Side-chain changes in a minibinder against a glyoxalase family protein

The surface this binder covers is made mostly of beta strands, with loops and a little helix around them, and it offers a mix of hydrophobic side chains, charged groups and backbone. It belongs to a glyoxalase/bleomycin resistance/dioxygenase family protein from Actinomycetes. The binder is an 85-residue miniprotein.

Target sequence: MVLYTDHLEESREFYTALGLPFVREQHGSGPVHYSTTLPDGMVIELYPATAKRPASSARLGFTVDGQTLTPPLASGRHVVKDPDGRMIELYAA

Starting binder sequence: QRVKTAILFIKDEDGNIASVHLGTGEIRKSASPFKVKSLELKRSEYKGLSVLEVKYNGKEFIFRAKNPEFIEKIEEALIKLRDEN

Here is the predicted structure of the unmutated complex.
């Protein structure tokens, strides 16, 4: 899944804090971006937004191991906003 | 610090929400009917990856995976969501 963001480094920090281990990538002369792969095989990418590919307003949910976060999250549903104002639902186990 | 899976939320014209579990393709809807017939799906390939492009309400979502069965599960779930309306 590709997330276009106007706040690339802030978004990387935000999603890293949720437990997504990003790797920095650049393909040829293309933009620097970040990628990670979830255990189920989903690829999540952070790309700089452009006029053709603006920052998406998608609402996303993630299942997380809440006890491994800093600070830890109690089990249950939490709602936060990412640096682009996306509503992110967290389901902590 | 592990994220286990991701969920995509889609909002219809009336403000109803559907969720698509991106690991399994499971769909949950807040209401019926769910008005999403404008959902556009396009399959392609990019550098050995299977690609699904999704357009809805002027927004674009791109899914890429090495395993085409992963992309097929997402596509099937979204087609099913579209065709129920």
């Amino acid at each position: 899944m590709v997330l276009y963001t106007d706040h690339l480094e802030e978004s990387r920090e935000f999603y890293t804090a949720l437990g997504l281990p990003f790797v920095r990538e650049q393909h040829g002369s293309g933009p620097v971006h970040y990628s990670t792969t979830l255990p189920d095989g989903m690829v999540i990418e952070l790309y700089p937004a452009t006029a053709k590919r603006p920052a998406s307003s998608a609402r996303l949910g993630f299942t997380v191991d809440g006890q491994t976060l800093t600070p830890p999250l109690a089990s249950g549903r939490h709602v936060v906003k990412d640096p682009d104002g996306r509503m992110i639902e967290l389901y902590a186990a | 610090q592990r994220v286990k899976t991701a969920i995509l939320f889609i909002k219809d014209e009336d403000g109803n929400i559907a969720s698509v579990h991106l690991g399994t393709g499971e769909i949950r809807k807040s209401a019926s009917p769910f008005k999403v017939k404008s959902l556009e799906l396009k399959r392609s390939e990019y550098k050995g990856l299977s690609v699904l492009e999704v357009k809805y309400n002027g927004k674009e979502f791109i899914f890429r995976a090495k395993n085409p069965e992963f992309i097929e599960k997402i596509e099937e779930a979204l087609i099913k969501l579209r065709d129920e309306n």

Every complex here is modeled, and every binding outcome is predicted rather than measured. Each step makes one or more changes to the template, meaning the best design so far, and is judged against it. Changes are always in the binder.

1. Does Arg2Ser retain, exceed or fall short of the starting template's binding? Prediction: it exceeds it. The starting design has no reliable placement on the target. In the variant, loop residue Ser2 pairs its backbone with target Asp65 and hydrogen bonds to target Thr68. A short polar side chain may suit this close approach, though there are no trustworthy arginine contacts to compare. Arg2Ser joins the template.

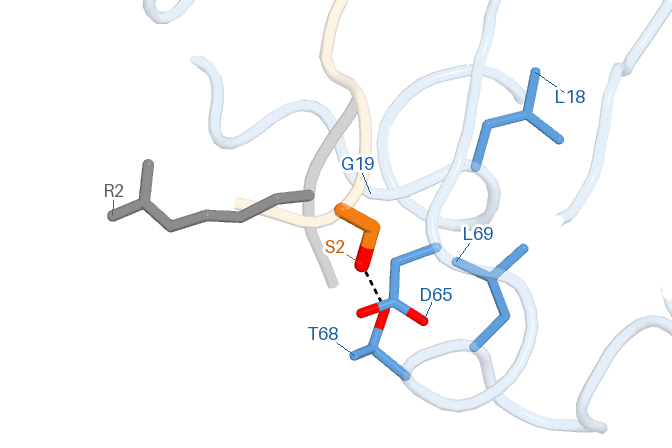
Arg2Ser near target Asp65 and Thr68, with the old side chain in gray, the new one in orange and target residues in blue. The close-ups each come from a single predicted structure, whose polar contacts are dashed; the description keeps to bonds found in a majority of the models.

2. Which word fits the binding of Val3Tyr, stronger or weaker? Prediction: weaker. Val3, in the binder's opening loop, nestles among target Leu18, Leu20, Leu38 and Phe62. With tyrosine there, the model no longer settles on a bound arrangement. The likely reason is that this hydrophobic cluster has room for a compact side chain but not for a large ring tipped with a hydroxyl. Val3 stays.

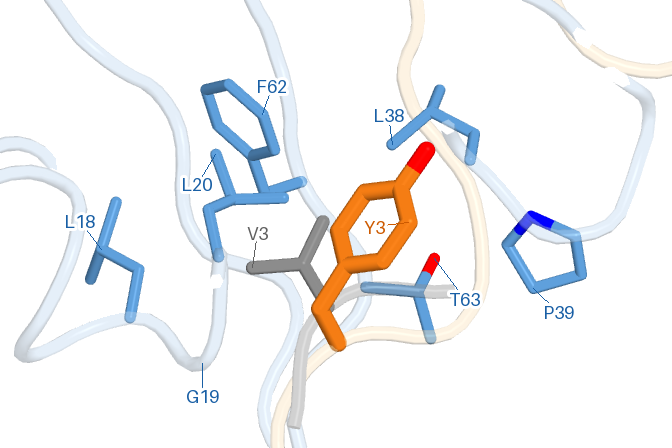
Val3Tyr among target Leu18, Leu20, Leu38 and Phe62.

3. Where does Phe9Asn + Lys59His stand relative to the template? Prediction: behind it. Phe9, on binder strand 1, pairs its backbone with target Arg59 and lies against that residue and target Leu60, Glu89 and Tyr91. Lys59, on binder strand 6, hydrogen bonds to target Ser57. The variant cannot be placed with confidence. Losing the broad aromatic face is a plausible cause, but neither change is tested alone, and neither is kept.

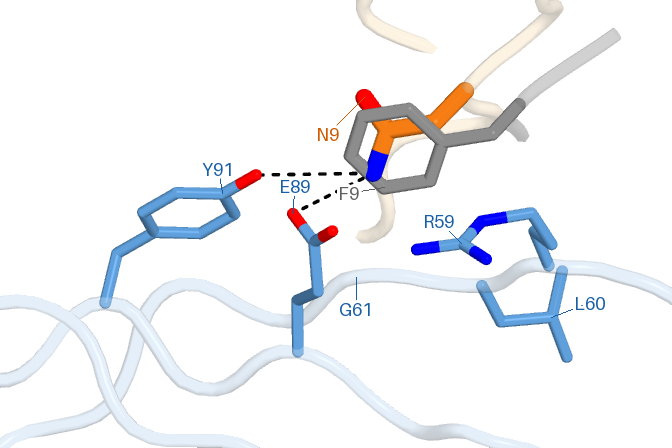
Phe9Asn beside target Arg59, Leu60, Glu89 and Tyr91.

4. If we introduce Ile17Glu, should the binder improve? Prediction: yes, improvement is expected. On binder strand 2, Ile17 only grazes target Arg59, whereas glutamate forms a salt bridge with it. Giving that positive charge a negative partner probably explains the gain, which comes even though binder Thr5 loses a backbone hydrogen bond to target Thr63. Ile17Glu is carried forward.

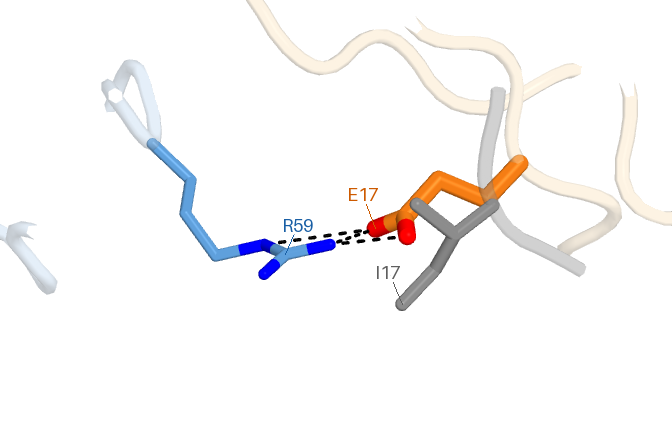
Ile17Glu next to target Arg59.

5. True or false: Lys4Asn binds less tightly than the template? Prediction: false, binding is roughly equal. Both residues make the same backbone pairing from binder strand 1 to target Thr63, which suggests that the side chain matters little here. Binder Thr5 regains its backbone hydrogen bond to target Thr63 without a clear benefit. The template keeps Lys4.

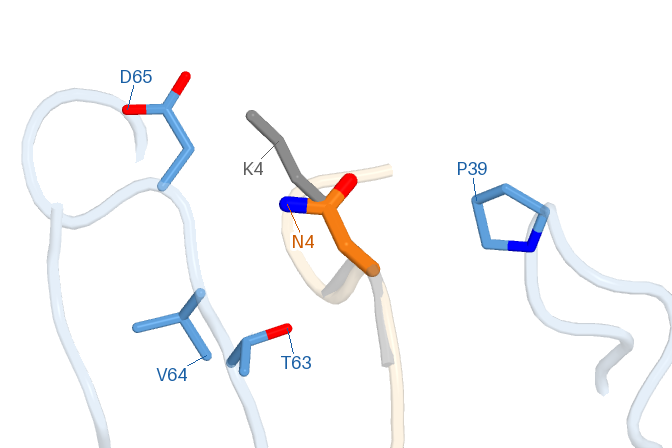
Lys4Asn with target Pro39, Thr63, Val64 and Asp65.

6. Does Gln1Trp + Tyr46Phe + Lys59His match, exceed or fall short of the template's binding? Prediction: it falls short. At the binder's tip, tryptophan keeps glutamine's contacts with target Pro21 and Pro39 and adds target Thr37 and Leu38. On binder strand 4, Tyr46 skims target His27 and Tyr47, while Phe46 rests on the histidine alone. Binder His59 loses the lysine's hydrogen bond to target Ser57, and binder Arg64 gains contact with target Glu45. Lys59His appears in both this decline and step 3, but always with other changes, so the blame remains uncertain. All three are dropped.

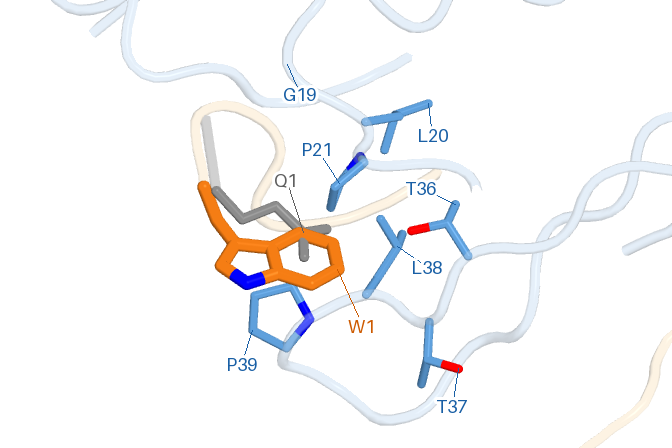
Gln1Trp near target Pro21, Thr37, Leu38 and Pro39.

7. Is binding stronger or weaker with Lys47Tyr? Prediction: stronger. This binder loop position lies against target His27 before and after, but a flat aromatic ring may cover the histidine better than a flexible lysine does. Other contacts could contribute too: binder Tyr46 settles onto target His27, binder Leu8 meets target Met1, and binder Thr5 recovers its backbone hydrogen bond to target Thr63. Lys47Tyr enters the template.

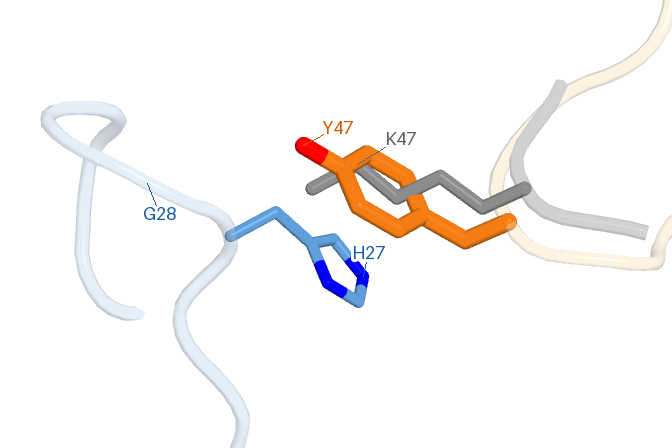
Lys47Tyr beside target His27 and Gly28.

8. Where does Tyr46His stand against the template? Prediction: level with it. Binder Tyr46 leans on target His27 and hydrogen bonds to target Tyr47. The shorter histidine only brushes them, and binder Arg64 stops packing against target Glu45. The thinner contacts do not account for the even result, unless they contribute little to begin with. The binder keeps Tyr46.

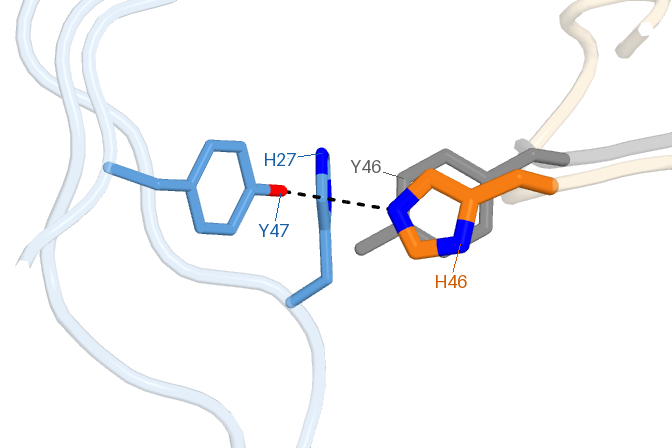
Tyr46His with target His27 and Tyr47.

9. Should we expect Ser2Lys + Lys4Ser + Ala65Met to improve the binder? Prediction: no, expect a decline. Binder Lys2 keeps the backbone pairing with target Asp65 and adds one with target Gly19, but touches target Thr68 without serine's hydrogen bond. Binder Ser4 preserves the pairing with target Thr63. On binder strand 6, Ala65 scarcely reaches target Gly41 and Val43, while methionine presses on target Gly41 and Met42. The binder's Thr5 and Leu8 contacts gained in step 7 disappear. Either the lost serine bond or the added bulk at position 65 could be costly. The template is unchanged.

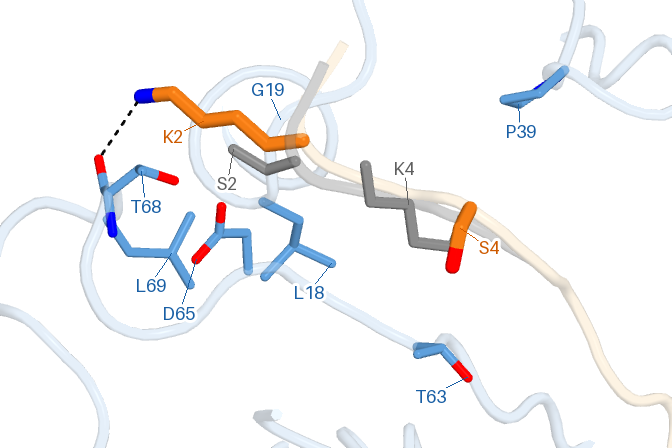
Ser2Lys + Lys4Ser near target Gly19, Thr63, Asp65 and Thr68.

10. True or false: Phe63Asn binds less tightly than the template? Prediction: true, and by a wide margin. Phe63, on binder strand 6, sits against target Met1 and Met42. Asparagine reaches only Met42, and a new hydrogen bond from binder Arg64 to target Tyr47 does not make up the difference. Methionines pack well around aromatic rings, so a small polar amide is probably a poor filler for this greasy spot. Phe63 stays.

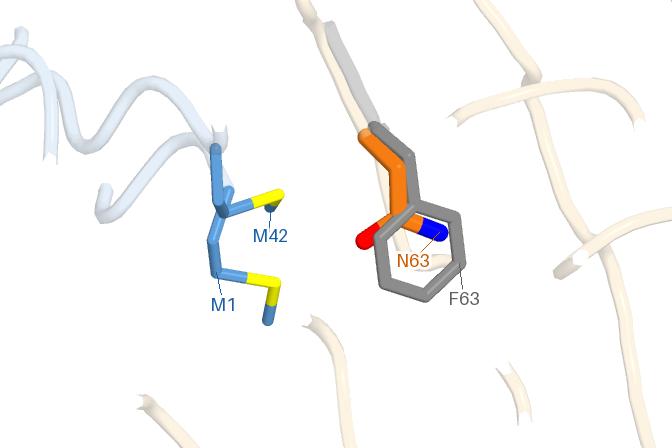
Phe63Asn beside target Met1 and Met42.

11. Does Thr5Tyr retain, exceed or fall short of the template's binding? Prediction: it retains it. On binder strand 1, tyrosine keeps the backbone hydrogen bonds with target Thr63 but trades threonine's side-chain bond for packing on target Asp40 and Thr63. Binder Ile7 gains contact with target Tyr91, while binder Phe61 loses target Met1. Gains and losses may cancel, or the backbone may simply do most of the work. The change is not adopted.

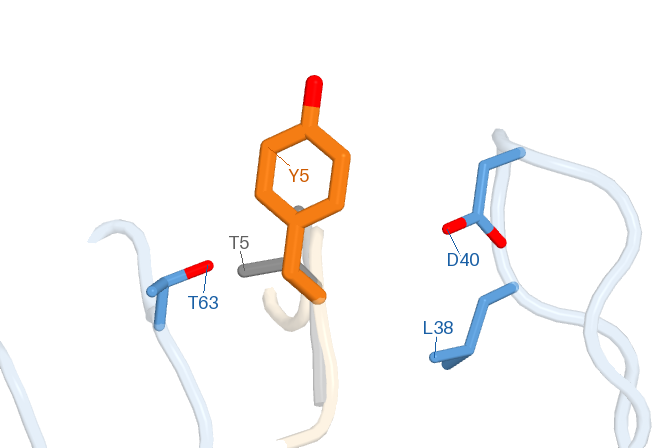
Thr5Tyr with target Leu38, Asp40 and Thr63.

12. Stronger or weaker: which describes binding with Ala6Leu + Val20Leu? Prediction: stronger. On binder strand 1, Ala6 touches only target Phe62, whereas leucine also reaches target Met1, Ile44 and Leu60. Position 20, on binder strand 2, has no lasting target contact with either residue. Elsewhere, binder Ile7 picks up target Tyr91 and binder Arg64 loses its packing on target Glu45. Filling a hydrophobic hollow with Leu6 is the natural reading, although an effect of Leu20 on the binder's own fold cannot be excluded. Both changes are carried forward.

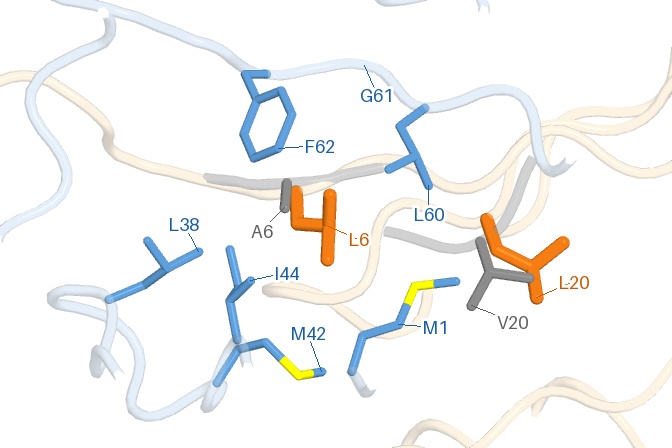
Ala6Leu + Val20Leu, shown with target Met1, Ile44, Leu60 and Phe62.

13. Where does Ala65Leu place relative to the template? Prediction: far behind it. Alanine's faint contact with target Gly41 and Val43 gives way to leucine lying on target Met42. Binder Arg64 gains a hydrogen bond to target Tyr47, but binder Val3, Leu8 and Phe70 lose their contacts with target Leu18, Met1 and Met42, respectively. Such scattered losses suggest that bulk here shifts the binder out of its seat, which would also fit the methionine in step 9. The template keeps alanine.

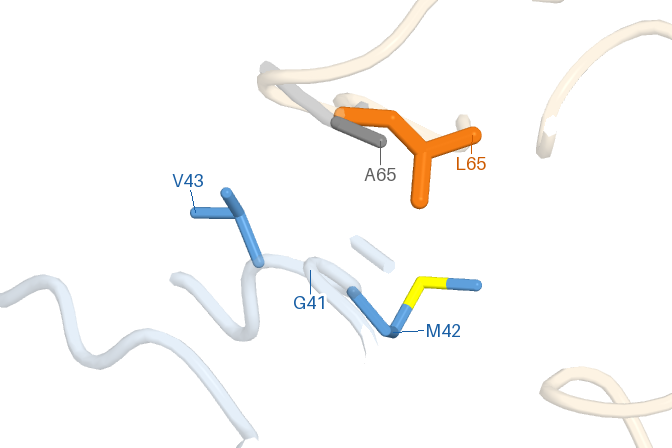
Ala65Leu next to target Gly41, Met42 and Val43.

14. If we introduce Arg64His, should binding improve? Prediction: no, a decline is expected. Arg64, on binder strand 6, touches target Val2, pairs its backbone with target Val43 and forms a salt bridge with target Glu45. Histidine keeps the first two and adds packing on target Val43, but offers the glutamate only a hydrogen bond. Binder Val3 also loses target Leu18. Since histidine is shorter and mostly neutral, the missing charge pair is the likely cost. Arg64 stays.

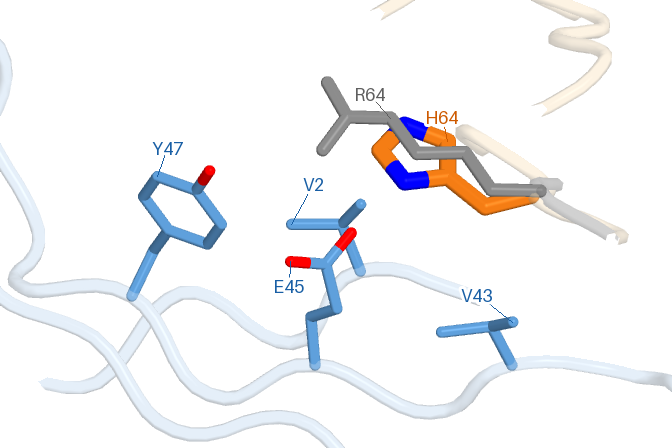
Arg64His among target Val2, Val43, Glu45 and Tyr47.

15. True or false: Thr5Asn + Ala65Ser + Phe70Leu binds less tightly than the template? Prediction: false, it binds more tightly. Binder Asn5 keeps the backbone bonds with target Thr63, with packing in place of threonine's side-chain bond. Binder Ser65 hydrogen bonds to the backbone of target Gly41, a residue alanine hardly reaches. On binder helix 1, Leu70 retains phenylalanine's contact with target Met42 but not with target Asp40. Serine may help by adding a bond with little bulk, but no variant isolates it. All three join the template.

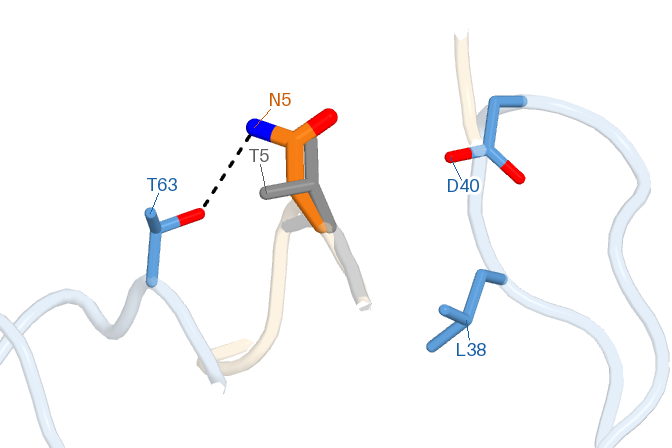
Thr5Asn near target Leu38, Asp40 and Thr63.

16. Does Leu22Met + Tyr46Leu + Phe63Trp match, exceed or fall short of the template's binding? Prediction: it falls far short. Binder loop position 22 touches target Met42 either way. Binder Leu46 loses tyrosine's contacts with target His27 and Tyr47, and binder Trp63 keeps target Met1 but leaves Met42. Binder Arg64 shifts its packing from target Val2 to Glu45, binder Lys66 pairs its backbone with target Gly41, and binder Leu70 meets target Asp40. Given step 10, a poor fit at position 63 is a reasonable suspect, though the other changes may share the cost. None is kept.

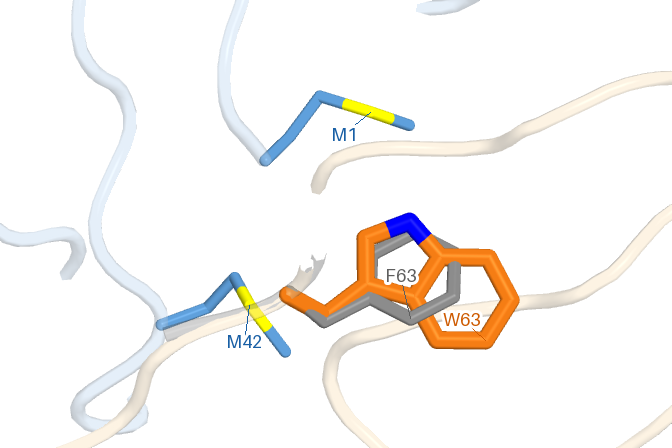
Phe63Trp beside target Met1 and Met42.

17. Is binding stronger or weaker with Tyr47His + Glu60Tyr? Prediction: neither, it is about equal. Binder His47 still lays a ring against target His27. On binder strand 6, Tyr60 replaces the glutamate's salt bridge to target Arg53 with packing on the same residue. Aromatic rings can be good partners for arginine, so both swaps may be fair trades, or their effects may offset. The template stays as it is.

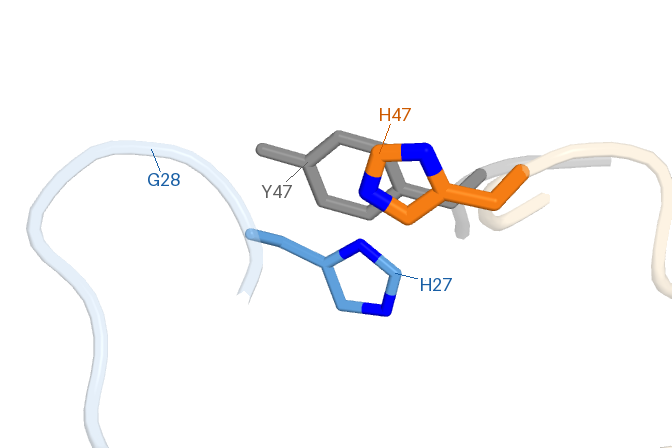
Tyr47His next to target His27 and Gly28.

The best design overall is the template from step 15, carrying Arg2Ser + Thr5Asn + Ala6Leu + Ile17Glu + Val20Leu + Lys47Tyr + Ala65Ser + Phe70Leu. It is predicted to bind far better than the start, and its interface is modeled with confidence.

Final binder sequence: QSVKNLILFIKDEDGNEASLHLGTGEIRKSASPFKVKSLELKRSEYYGLSVLEVKYNGKEFIFRSKNPELIEKIEEALIKLRDEN

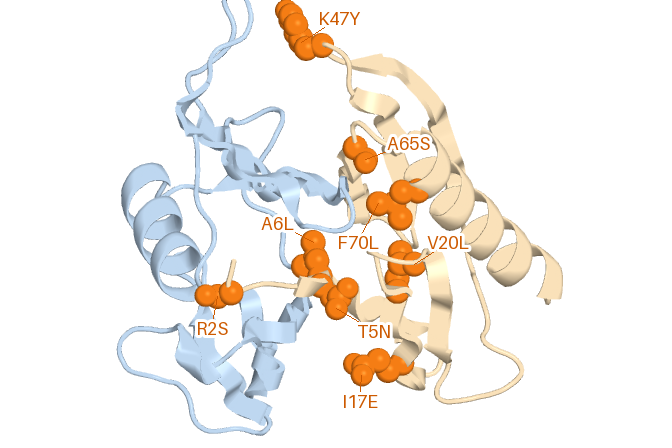
The whole final complex, with the target in pale blue, the binder in pale orange and side chains that differ from the start as orange spheres.

The predictions favor a binder that grips this target through backbone pairing on two strands. Binder strand 1 and the loop before it run along target Arg59 to Asp65, while binder strand 6 pairs with target Val2 and Val43. Hydrophobic side chains of suitable size support that frame: the binder's compact Val3, its Phe63 against both target methionines and, on evidence from combined changes, its Leu6 and Phe9.

Around that core, the models favor serine at binder position 2, a ring at 47 against target His27, glutamate at 17 facing target Arg59, and arginine at 64 facing target Glu45. Binder positions 4 and 5 tolerate several side chains, while 65 does best with a small one such as serine or alanine. The changes to avoid, by these predictions, are bulk at binder positions 3 and 65, a small polar residue at 63 and probably at 9, and loss of the positive charge at 64.